User: What is the target, and where does the binder sit on it?

Advisor: It is a cupin domain-containing protein from Streptomycetaceae, possibly a single domain of it. The binder, a nanobody, sits on a site made of beta strands and neighbouring loops. The structures and binding changes here are all computed rather than measured.

User: Here is the target: MHRTADAEEWHDPATGYRRRRITGPRFPADIAEVHLPPGARVPYPAASPAFQRVAVWVLDGRLTFHEGDAVHELCAGDSIEIDEPVPHVFANTSDAECRYAVVLTRVARP

And the starting nanobody: QVQLQESGGGLVAAGGSLRLSCAASGNSISGFAVGWYRQAPGKERELVASISANGRTNYADSVKGRFTISRDNAKNTVYLAMASLKPEDTAVYYCAADVSGYYMGEYLTEEYVDYWGQGTQVTVSS

This is the structural model for those sequences.
Amino acid sequence: MHRTADAEEWHDPATGYRRRRITGPRFPADIAEVHLPPGARVPYPAASPAFQRVAVWVLDGRLTFHEGDAVHELCAGDSIEIDEPVPHVFANTSDAECRYAVVLTRVARP
Amino acid sequence: QVQLQESGGGLVAAGGSLRLSCAASGNSISGFAVGWYRQAPGKERELVASISANGRTNYADSVKGRFTISRDNAKNTVYLAMASLKPEDTAVYYCAADVSGYYMGEYLTEEYVDYWGQGTQVTVSS
């Protein structure tokens, strides 16, 4: 059992982005909760799907998700599985905070 | 699988410099959080520096201003430049990688490390 008060939360002072791991290291899936403030953009390089499978689930607010040249607008309740080995951007182009979950499974965990 | 191989360790006088390299093989680490841990005899292994998939860095207080972590994704390699070395920096240095760094690895947590290197000895003589 994990209490929010005991969880480590990472805070990016440049963007105001906050991230908290939900599951512990022994659980087969990594789940994190992210708070993405208005106007924030968080880019990620292309990653190989051979090592992990990732889903994003918007819990509150709106997320503009770039998958290479494709742009996806997600509202609360919407989700996307990340399959393309292209650069990604998580952006909040709205005027309110966006809260989303990232669910990651490791394909070849030792 | 990914294999991590450290190099660049050795004996150096206090005040000197070294550059450690962590070369990855088997697959790309461009989406991983990668970092350096060190362990001196009789001490717990400690995080020295980490770099996220999108280039954000984190350093232990004891090395801030003296050590610099960087990554070159085209070469599948992460570096630790160490300057102004002190005898207390003497340790085995380990490269570590966390596959979840794509979205979760703004800092590296030992319990989440997926791949470890073999370690390279750094000895700083006074």

Numbering runs sequentially along each chain, with no antibody scheme. Each round is compared with the reference, the best design so far. How would you categorise F32Y?

Advisor: Affinity-neutral, by prediction. In CDR1, the binder's Phe32 rests against the target's Phe51, while tyrosine finds no steady partner. New CDR3 contacts may offset the loss. The reference stays.

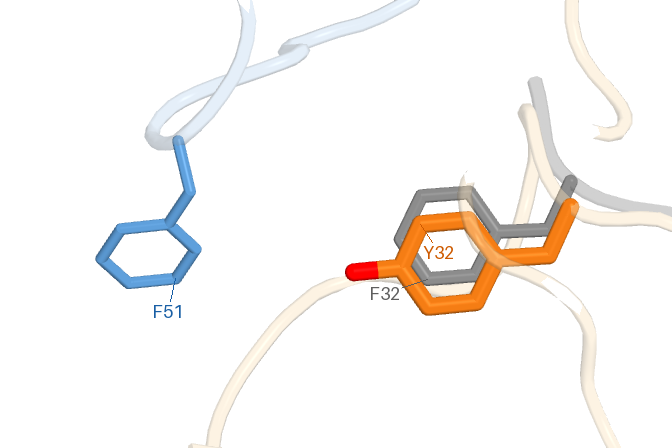
F32Y beside the target's Phe51, with the old side chain gray, the new one orange and target residues blue. Only one of the repeated predictions is pictured each time, with dashes for its possible hydrogen bonds; the text follows the consensus of the predictions, so the two can differ.

User: What would you anticipate for binding with Y102P?

Advisor: A predicted improvement, making this the new reference. In CDR3, tyrosine lies against the target's Tyr44, Pro45 and Ala47 and hydrogen-bonds to His88 and the Pro45 backbone. Proline keeps only Tyr44 and Ala47. Since contacts are lost, the benefit may come from its ring stiffening the loop.

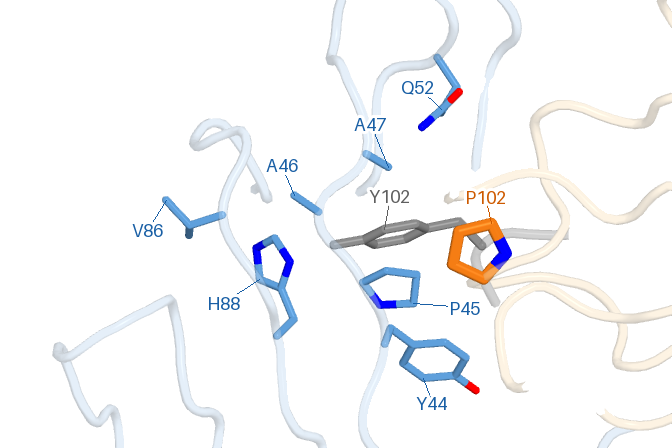
Y102P with the target's Tyr44, Pro45, Ala47 and His88.

User: Would G31N with M104L compromise the binder's hold?

Advisor: Unlikely; the modelled hold stays about the same, and neither is kept. In CDR1, Gly31 only grazes the target, whereas asparagine hydrogen-bonds to its Ser48 and Ala46 backbone. In CDR3, leucine retains methionine's contacts with the target's Asp30, Val102 and Leu104 but loses Ile31 and Ala32. The effects could cancel, or both be small.

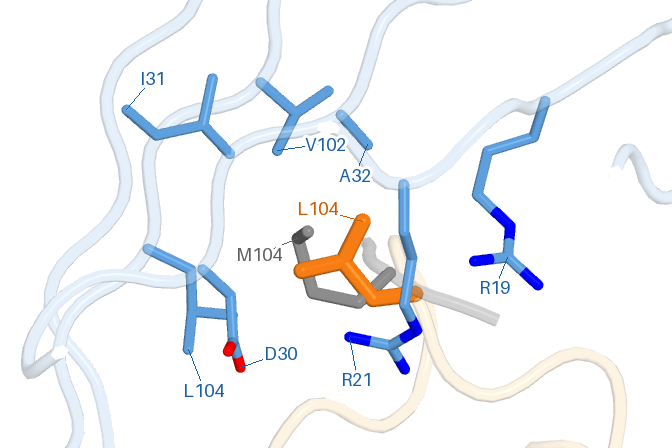
M104L with the target's Asp30, Ile31, Ala32, Val102 and Leu104.

User: Which category fits Y103H?

Advisor: Affinity-enhancing in the prediction, so it joins the reference. The binder's Tyr103 lies among the target's hydrophobic Val54, Ile82, Phe90 and Leu104. Histidine settles differently, contacting Val34, Val42 and Phe90 and hydrogen-bonding to the target's Tyr17, Tyr44 and Tyr100. A compact ring that both donates and accepts hydrogen bonds seems well suited to this tyrosine-lined pocket.

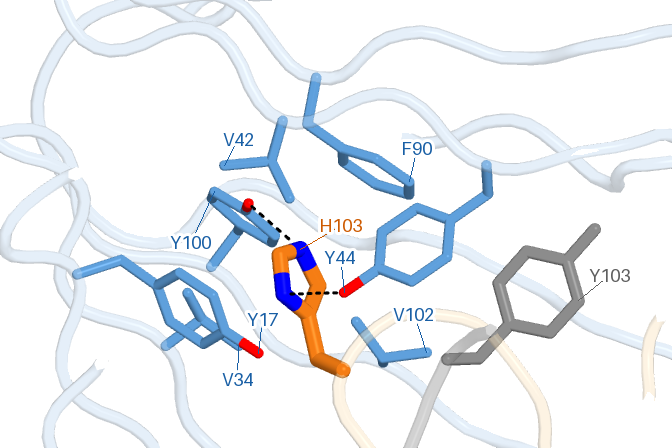
Y103H among the target's Tyr17, Tyr44, Phe90 and Tyr100.

User: If you tried P102G, what would you expect?

Advisor: A decline in predicted binding, so proline stays. It now nestles against the target's Tyr44, Val54 and Phe90, while glycine offers just a backbone hydrogen bond to Tyr44. Losing the ring probably costs both packing and rigidity.

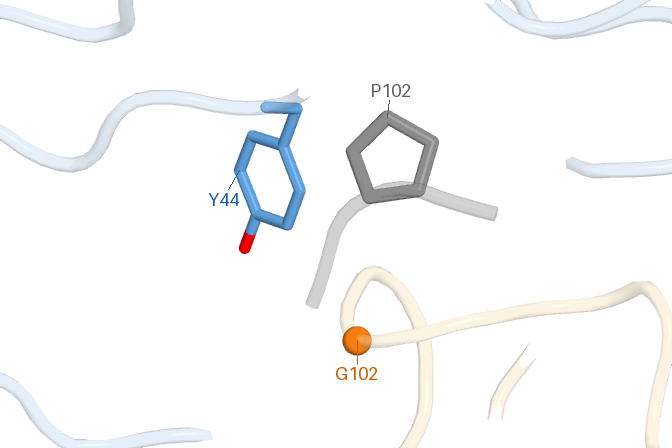
P102G beside the target's Tyr44, with the old binder laid onto the new pose.

User: Is Y112L likely to loosen the hold?

Advisor: Unlikely; the computed hold is much the same, and so the reference stands. In CDR3, tyrosine touches the target's Arg21 and Pro25, and leucine only Pro25. A nonpolar surface against that proline may be enough.

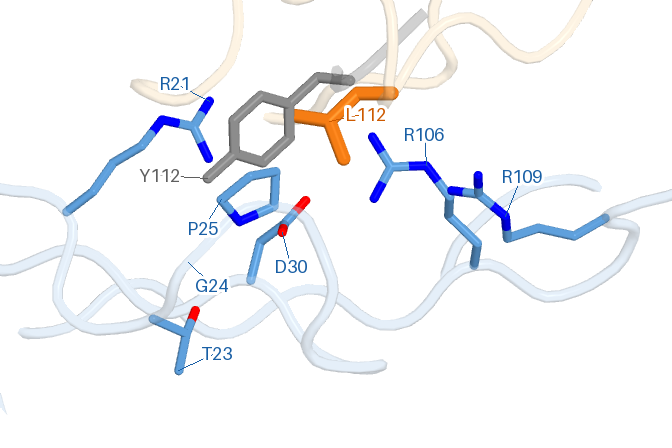
Y112L near the target's Arg21 and Pro25.

User: How would you classify G101V?

Advisor: Strongly affinity-reducing, as modelled, and it is dropped. The binder's Gly101 just brushes the target's Gln52 and Leu104, and valine adds only a faint touch on Tyr44. The binder's Val99 loses its backbone hydrogen bond to the target's Arg106. Perhaps the loop needs a backbone shape that branched valine resists.

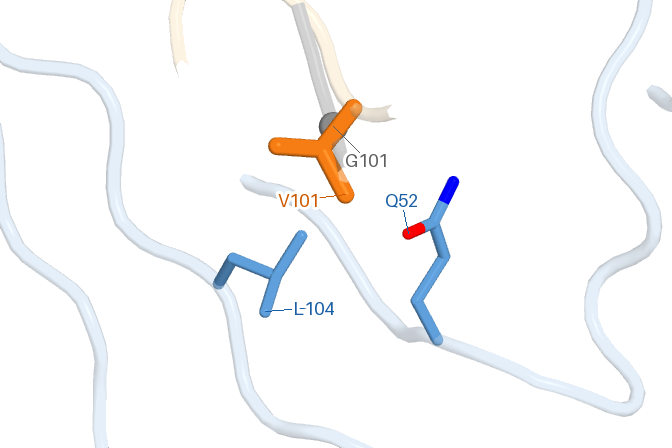
G101V near the target's Gln52 and Leu104.

User: What outcome do you anticipate from F32I with S100T?

Advisor: A large predicted decline; neither is retained. Isoleucine still meets the target's Phe51. Threonine trades the binder's Ser100 backbone hydrogen bond to the target's Gln52 for contacts with Arg21 and Leu104, and the binder's Pro102 leaves the target's Val54 and Phe90. That suggests a displaced CDR3, though either substitution could be responsible.

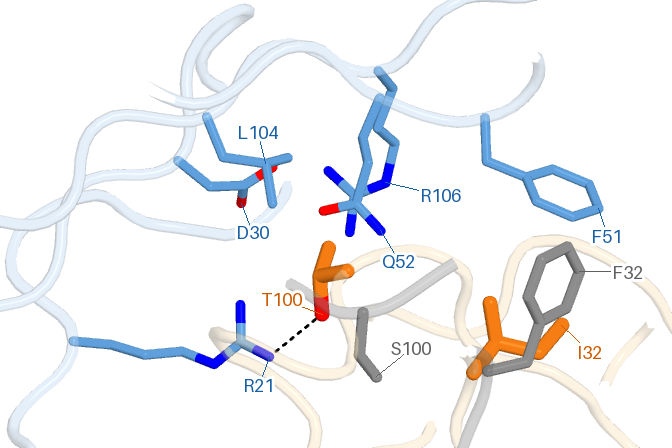
S100T and F32I with the target's Arg21, Phe51, Gln52 and Leu104.

User: Would F32L with S100H weaken the hold?

Advisor: Yes, severely by prediction, so both are discarded. Leucine maintains contact with the target's Phe51. Histidine bonds to the target's Arg21 instead of Gln52, and the binder's His103 loses its packing against the target's Tyr44. Bulk at position 100 may disturb the loop, but leucine's share is unknown.

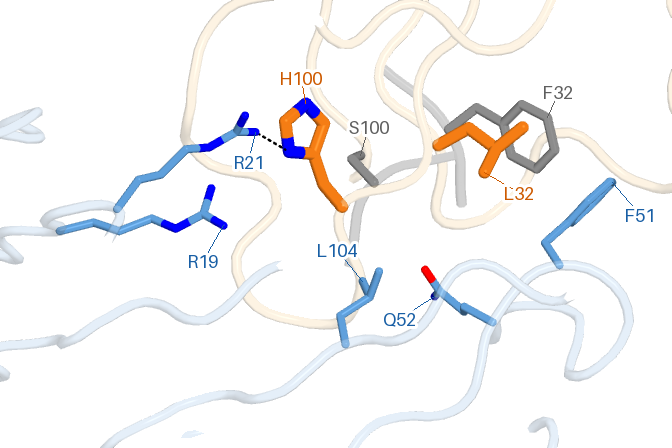
S100H and F32L with the target's Arg21, Phe51 and Gln52.

User: How do you categorise N27Y with Y112D?

Advisor: Affinity-reducing in the model, leaving the reference unchanged. At CDR1 position 27, both side chains touch the target's Phe51. Aspartate gains a salt bridge to the target's Arg21 but abandons Pro25, which the tolerated leucine keeps. That may be a poor trade, although this round cannot separate the substitutions.

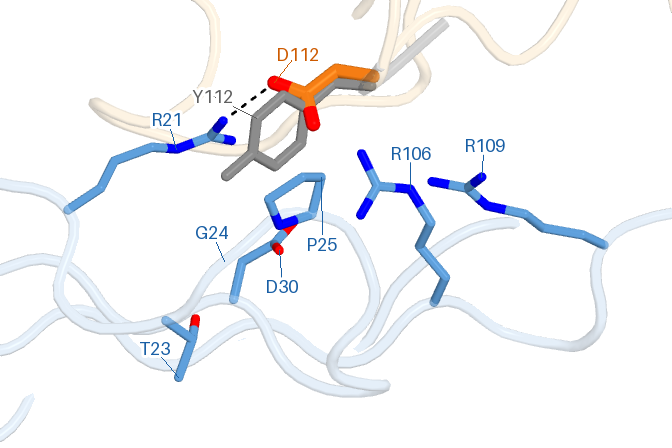
Y112D near the target's Arg21 and Pro25.

User: What would P102L do to binding?

Advisor: A decline is predicted, and proline remains. Leucine touches the target's Tyr44 but misses Val54 and Phe90. Hydrophobicity alone apparently cannot replace proline's shape and backbone constraint.

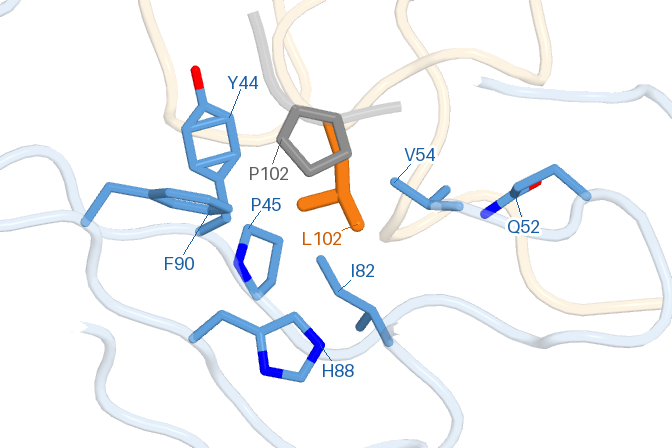
P102L with the target's Tyr44, Val54 and Phe90.

User: Could N58D compromise the hold?

Advisor: Yes, the computed hold weakens, so asparagine stays. This CDR2 residue only skims the target's Trp10, and aspartate has no lasting contact. The contacts explain little, though added negative charge may be unwelcome near the target's Glu8 and Asp12.

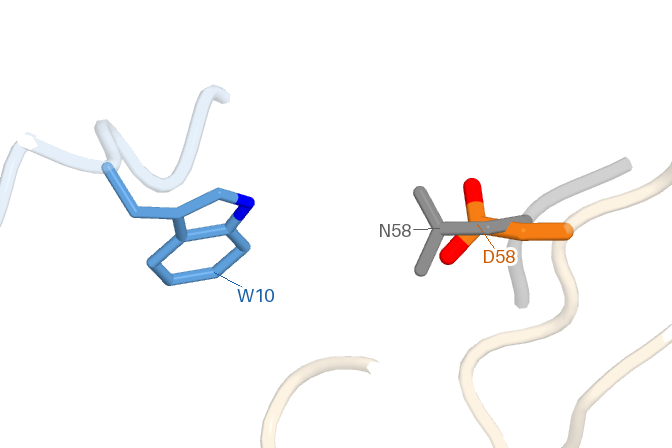
N58D near the target's Trp10.

User: Which category does G31R fall into?

Advisor: Affinity-reducing, by prediction, and it is set aside. Unlike glycine, arginine reaches the target's Ala47 and hydrogen-bonds to His88 and the Pro45 backbone. However, the binder's Val2 loses the target's Phe51, and its Ala53 loses Pro45. Accommodating the long side chain may shift the binder.

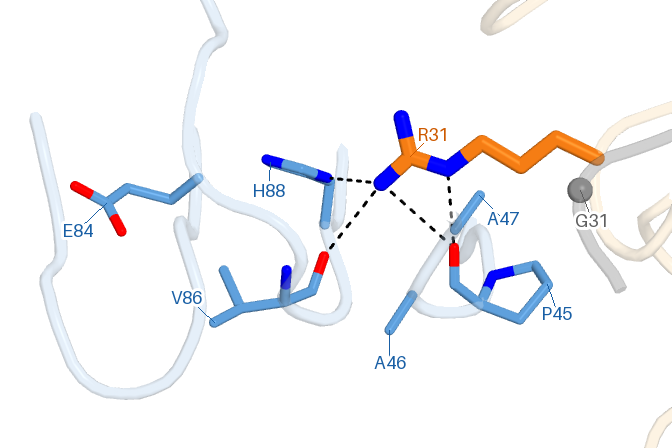
G31R with the target's Pro45, Ala47 and His88.

User: What would you anticipate from E111I?

Advisor: A steep decline in predicted binding, so glutamate stays. Both side chains at this CDR3 position lie against the target's Pro25, and the contacts do not explain the drop.

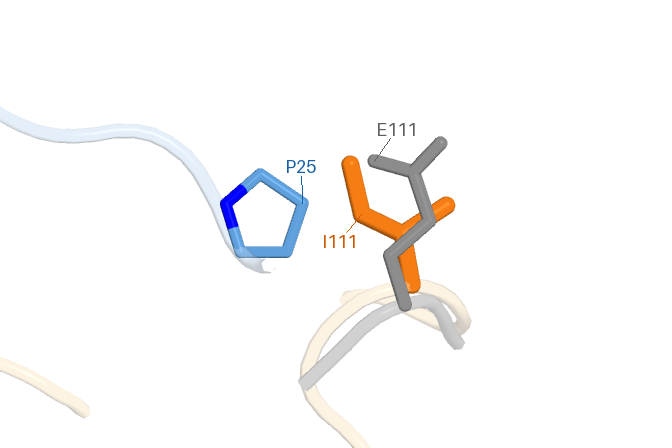
E111I beside the target's Pro25.

User: Would H103V undermine the hold?

Advisor: Yes, the modelled hold loosens, and histidine is kept. Valine contacts the target's Val54, Phe90 and Val102 but cannot make histidine's hydrogen bonds to the three tyrosines. With the earlier tyrosine result, this suggests that filling the pocket matters less than pairing with its polar groups.

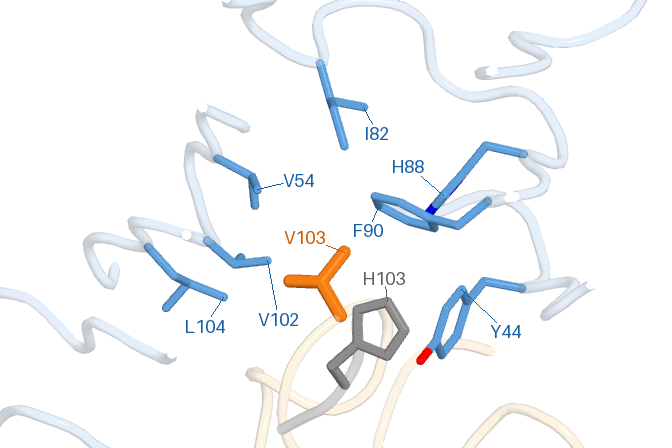
H103V with the target's Tyr44, Val54, Phe90 and Val102.

User: How would you class F32L with P102M?

Advisor: Strongly affinity-reducing in the prediction; neither goes forward. Leucine again touches the target's Phe51. Methionine lies along the target's Tyr44, Pro45 and Ala47, like the original tyrosine, leaving Val54 and Phe90. Losing proline plausibly contributes, but every pair that removes the binder's aromatic ring at 32 also fares much worse.

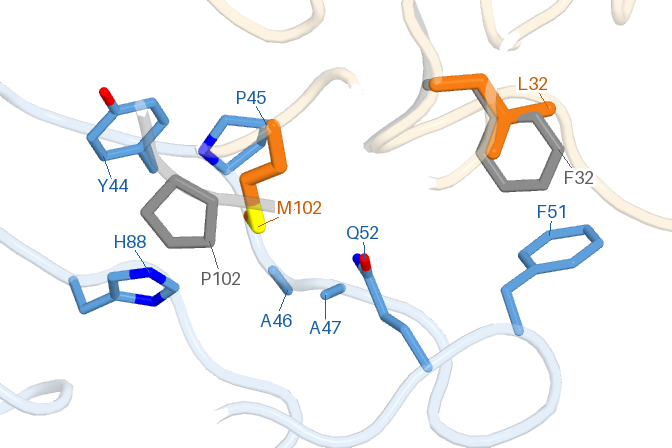
P102M and F32L with the target's Tyr44, Pro45, Ala47 and Phe51.

User: If you tried R56Y with Y107R, what would you expect?

Advisor: An improvement in predicted binding, and both enter the reference. In CDR2, Arg56 forms a salt bridge with the target's Asp12; tyrosine hydrogen-bonds to it instead and packs against both Asp12 and Trp10. In CDR3, arginine preserves Tyr107's contact with the target's Trp10. Fuller coverage of that tryptophan may help, but neither substitution can be credited alone.

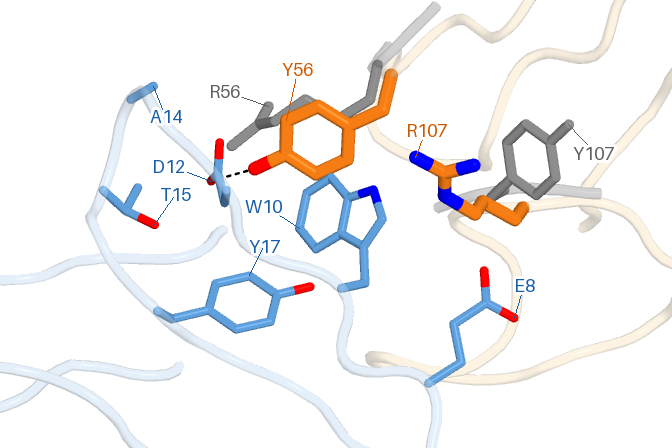
R56Y and Y107R with the target's Trp10 and Asp12.

User: Is N54F likely to compromise the hold?

Advisor: Yes, greatly in the model, so it is not kept. In CDR2, Asn54 touches the target's Tyr44 and hydrogen-bonds to its Pro43 backbone. Phenylalanine keeps only the Tyr44 contact, and the binder's Ser30 and Ala53 lose the target's Ala46 and Pro45. The small amide probably helps seat the binder along this stretch.

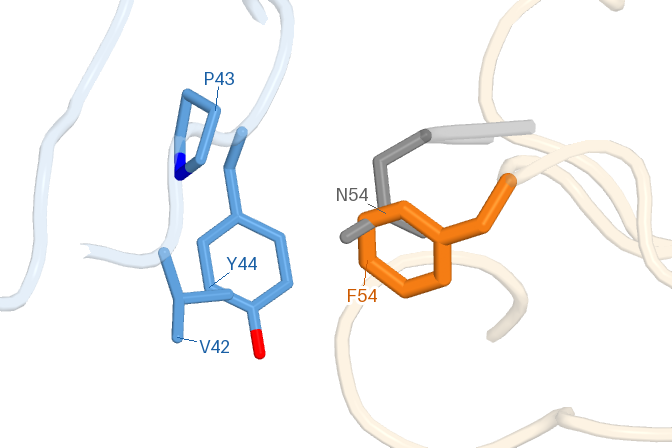
N54F with the target's Pro43 and Tyr44.

User: Which design is best overall?

Advisor: The one carrying R56Y, Y102P, Y103H and Y107R. Its predicted binding is far better than the start's, with moderate confidence in the modelled interface.

Its sequence is: QVQLQESGGGLVAAGGSLRLSCAASGNSISGFAVGWYRQAPGKERELVASISANGYTNYADSVKGRFTISRDNAKNTVYLAMASLKPEDTAVYYCAADVSGPHMGERLTEEYVDYWGQGTQVTVSS

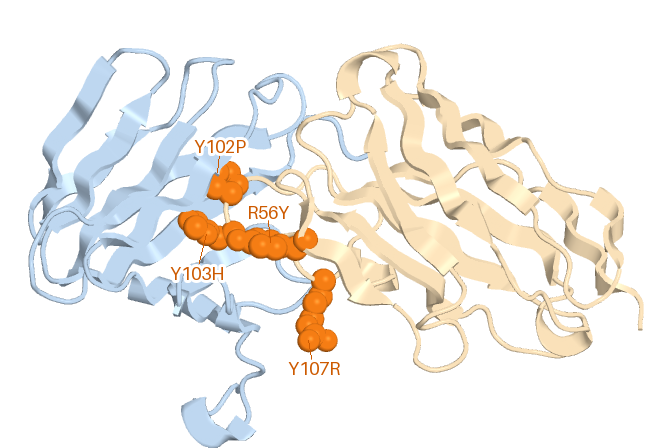
The final complex, target pale blue and binder pale orange, with side chains that differ from the start as orange spheres.

User: What does this target want from a binder?

Advisor: The predictions favor a precisely shaped CDR3: glycine at 101, proline at 102 against the target's Tyr44, Val54 and Phe90, and histidine at 103 bonding to its three tyrosines. Around that core, the binder's Met104 covers a largely hydrophobic patch, while its Asp98, Glu106 and Asp114 pair with target arginines.

Toward the edges, they favor Tyr56 and Arg107 together on the target's Trp10, Asn54 bonding to its backbone, glutamate at 111, and tyrosine or leucine at 112. An aromatic ring at 32 and serine at 100 look safest, though the evidence against alternatives comes from paired substitutions.

They disfavor replacing the binder's Pro102 or His103, and introducing arginine at 31, phenylalanine at 54, aspartate at 58, valine at 101 or isoleucine at 111. Extra contacts alone are a poor guide when they come at the cost of the existing fit.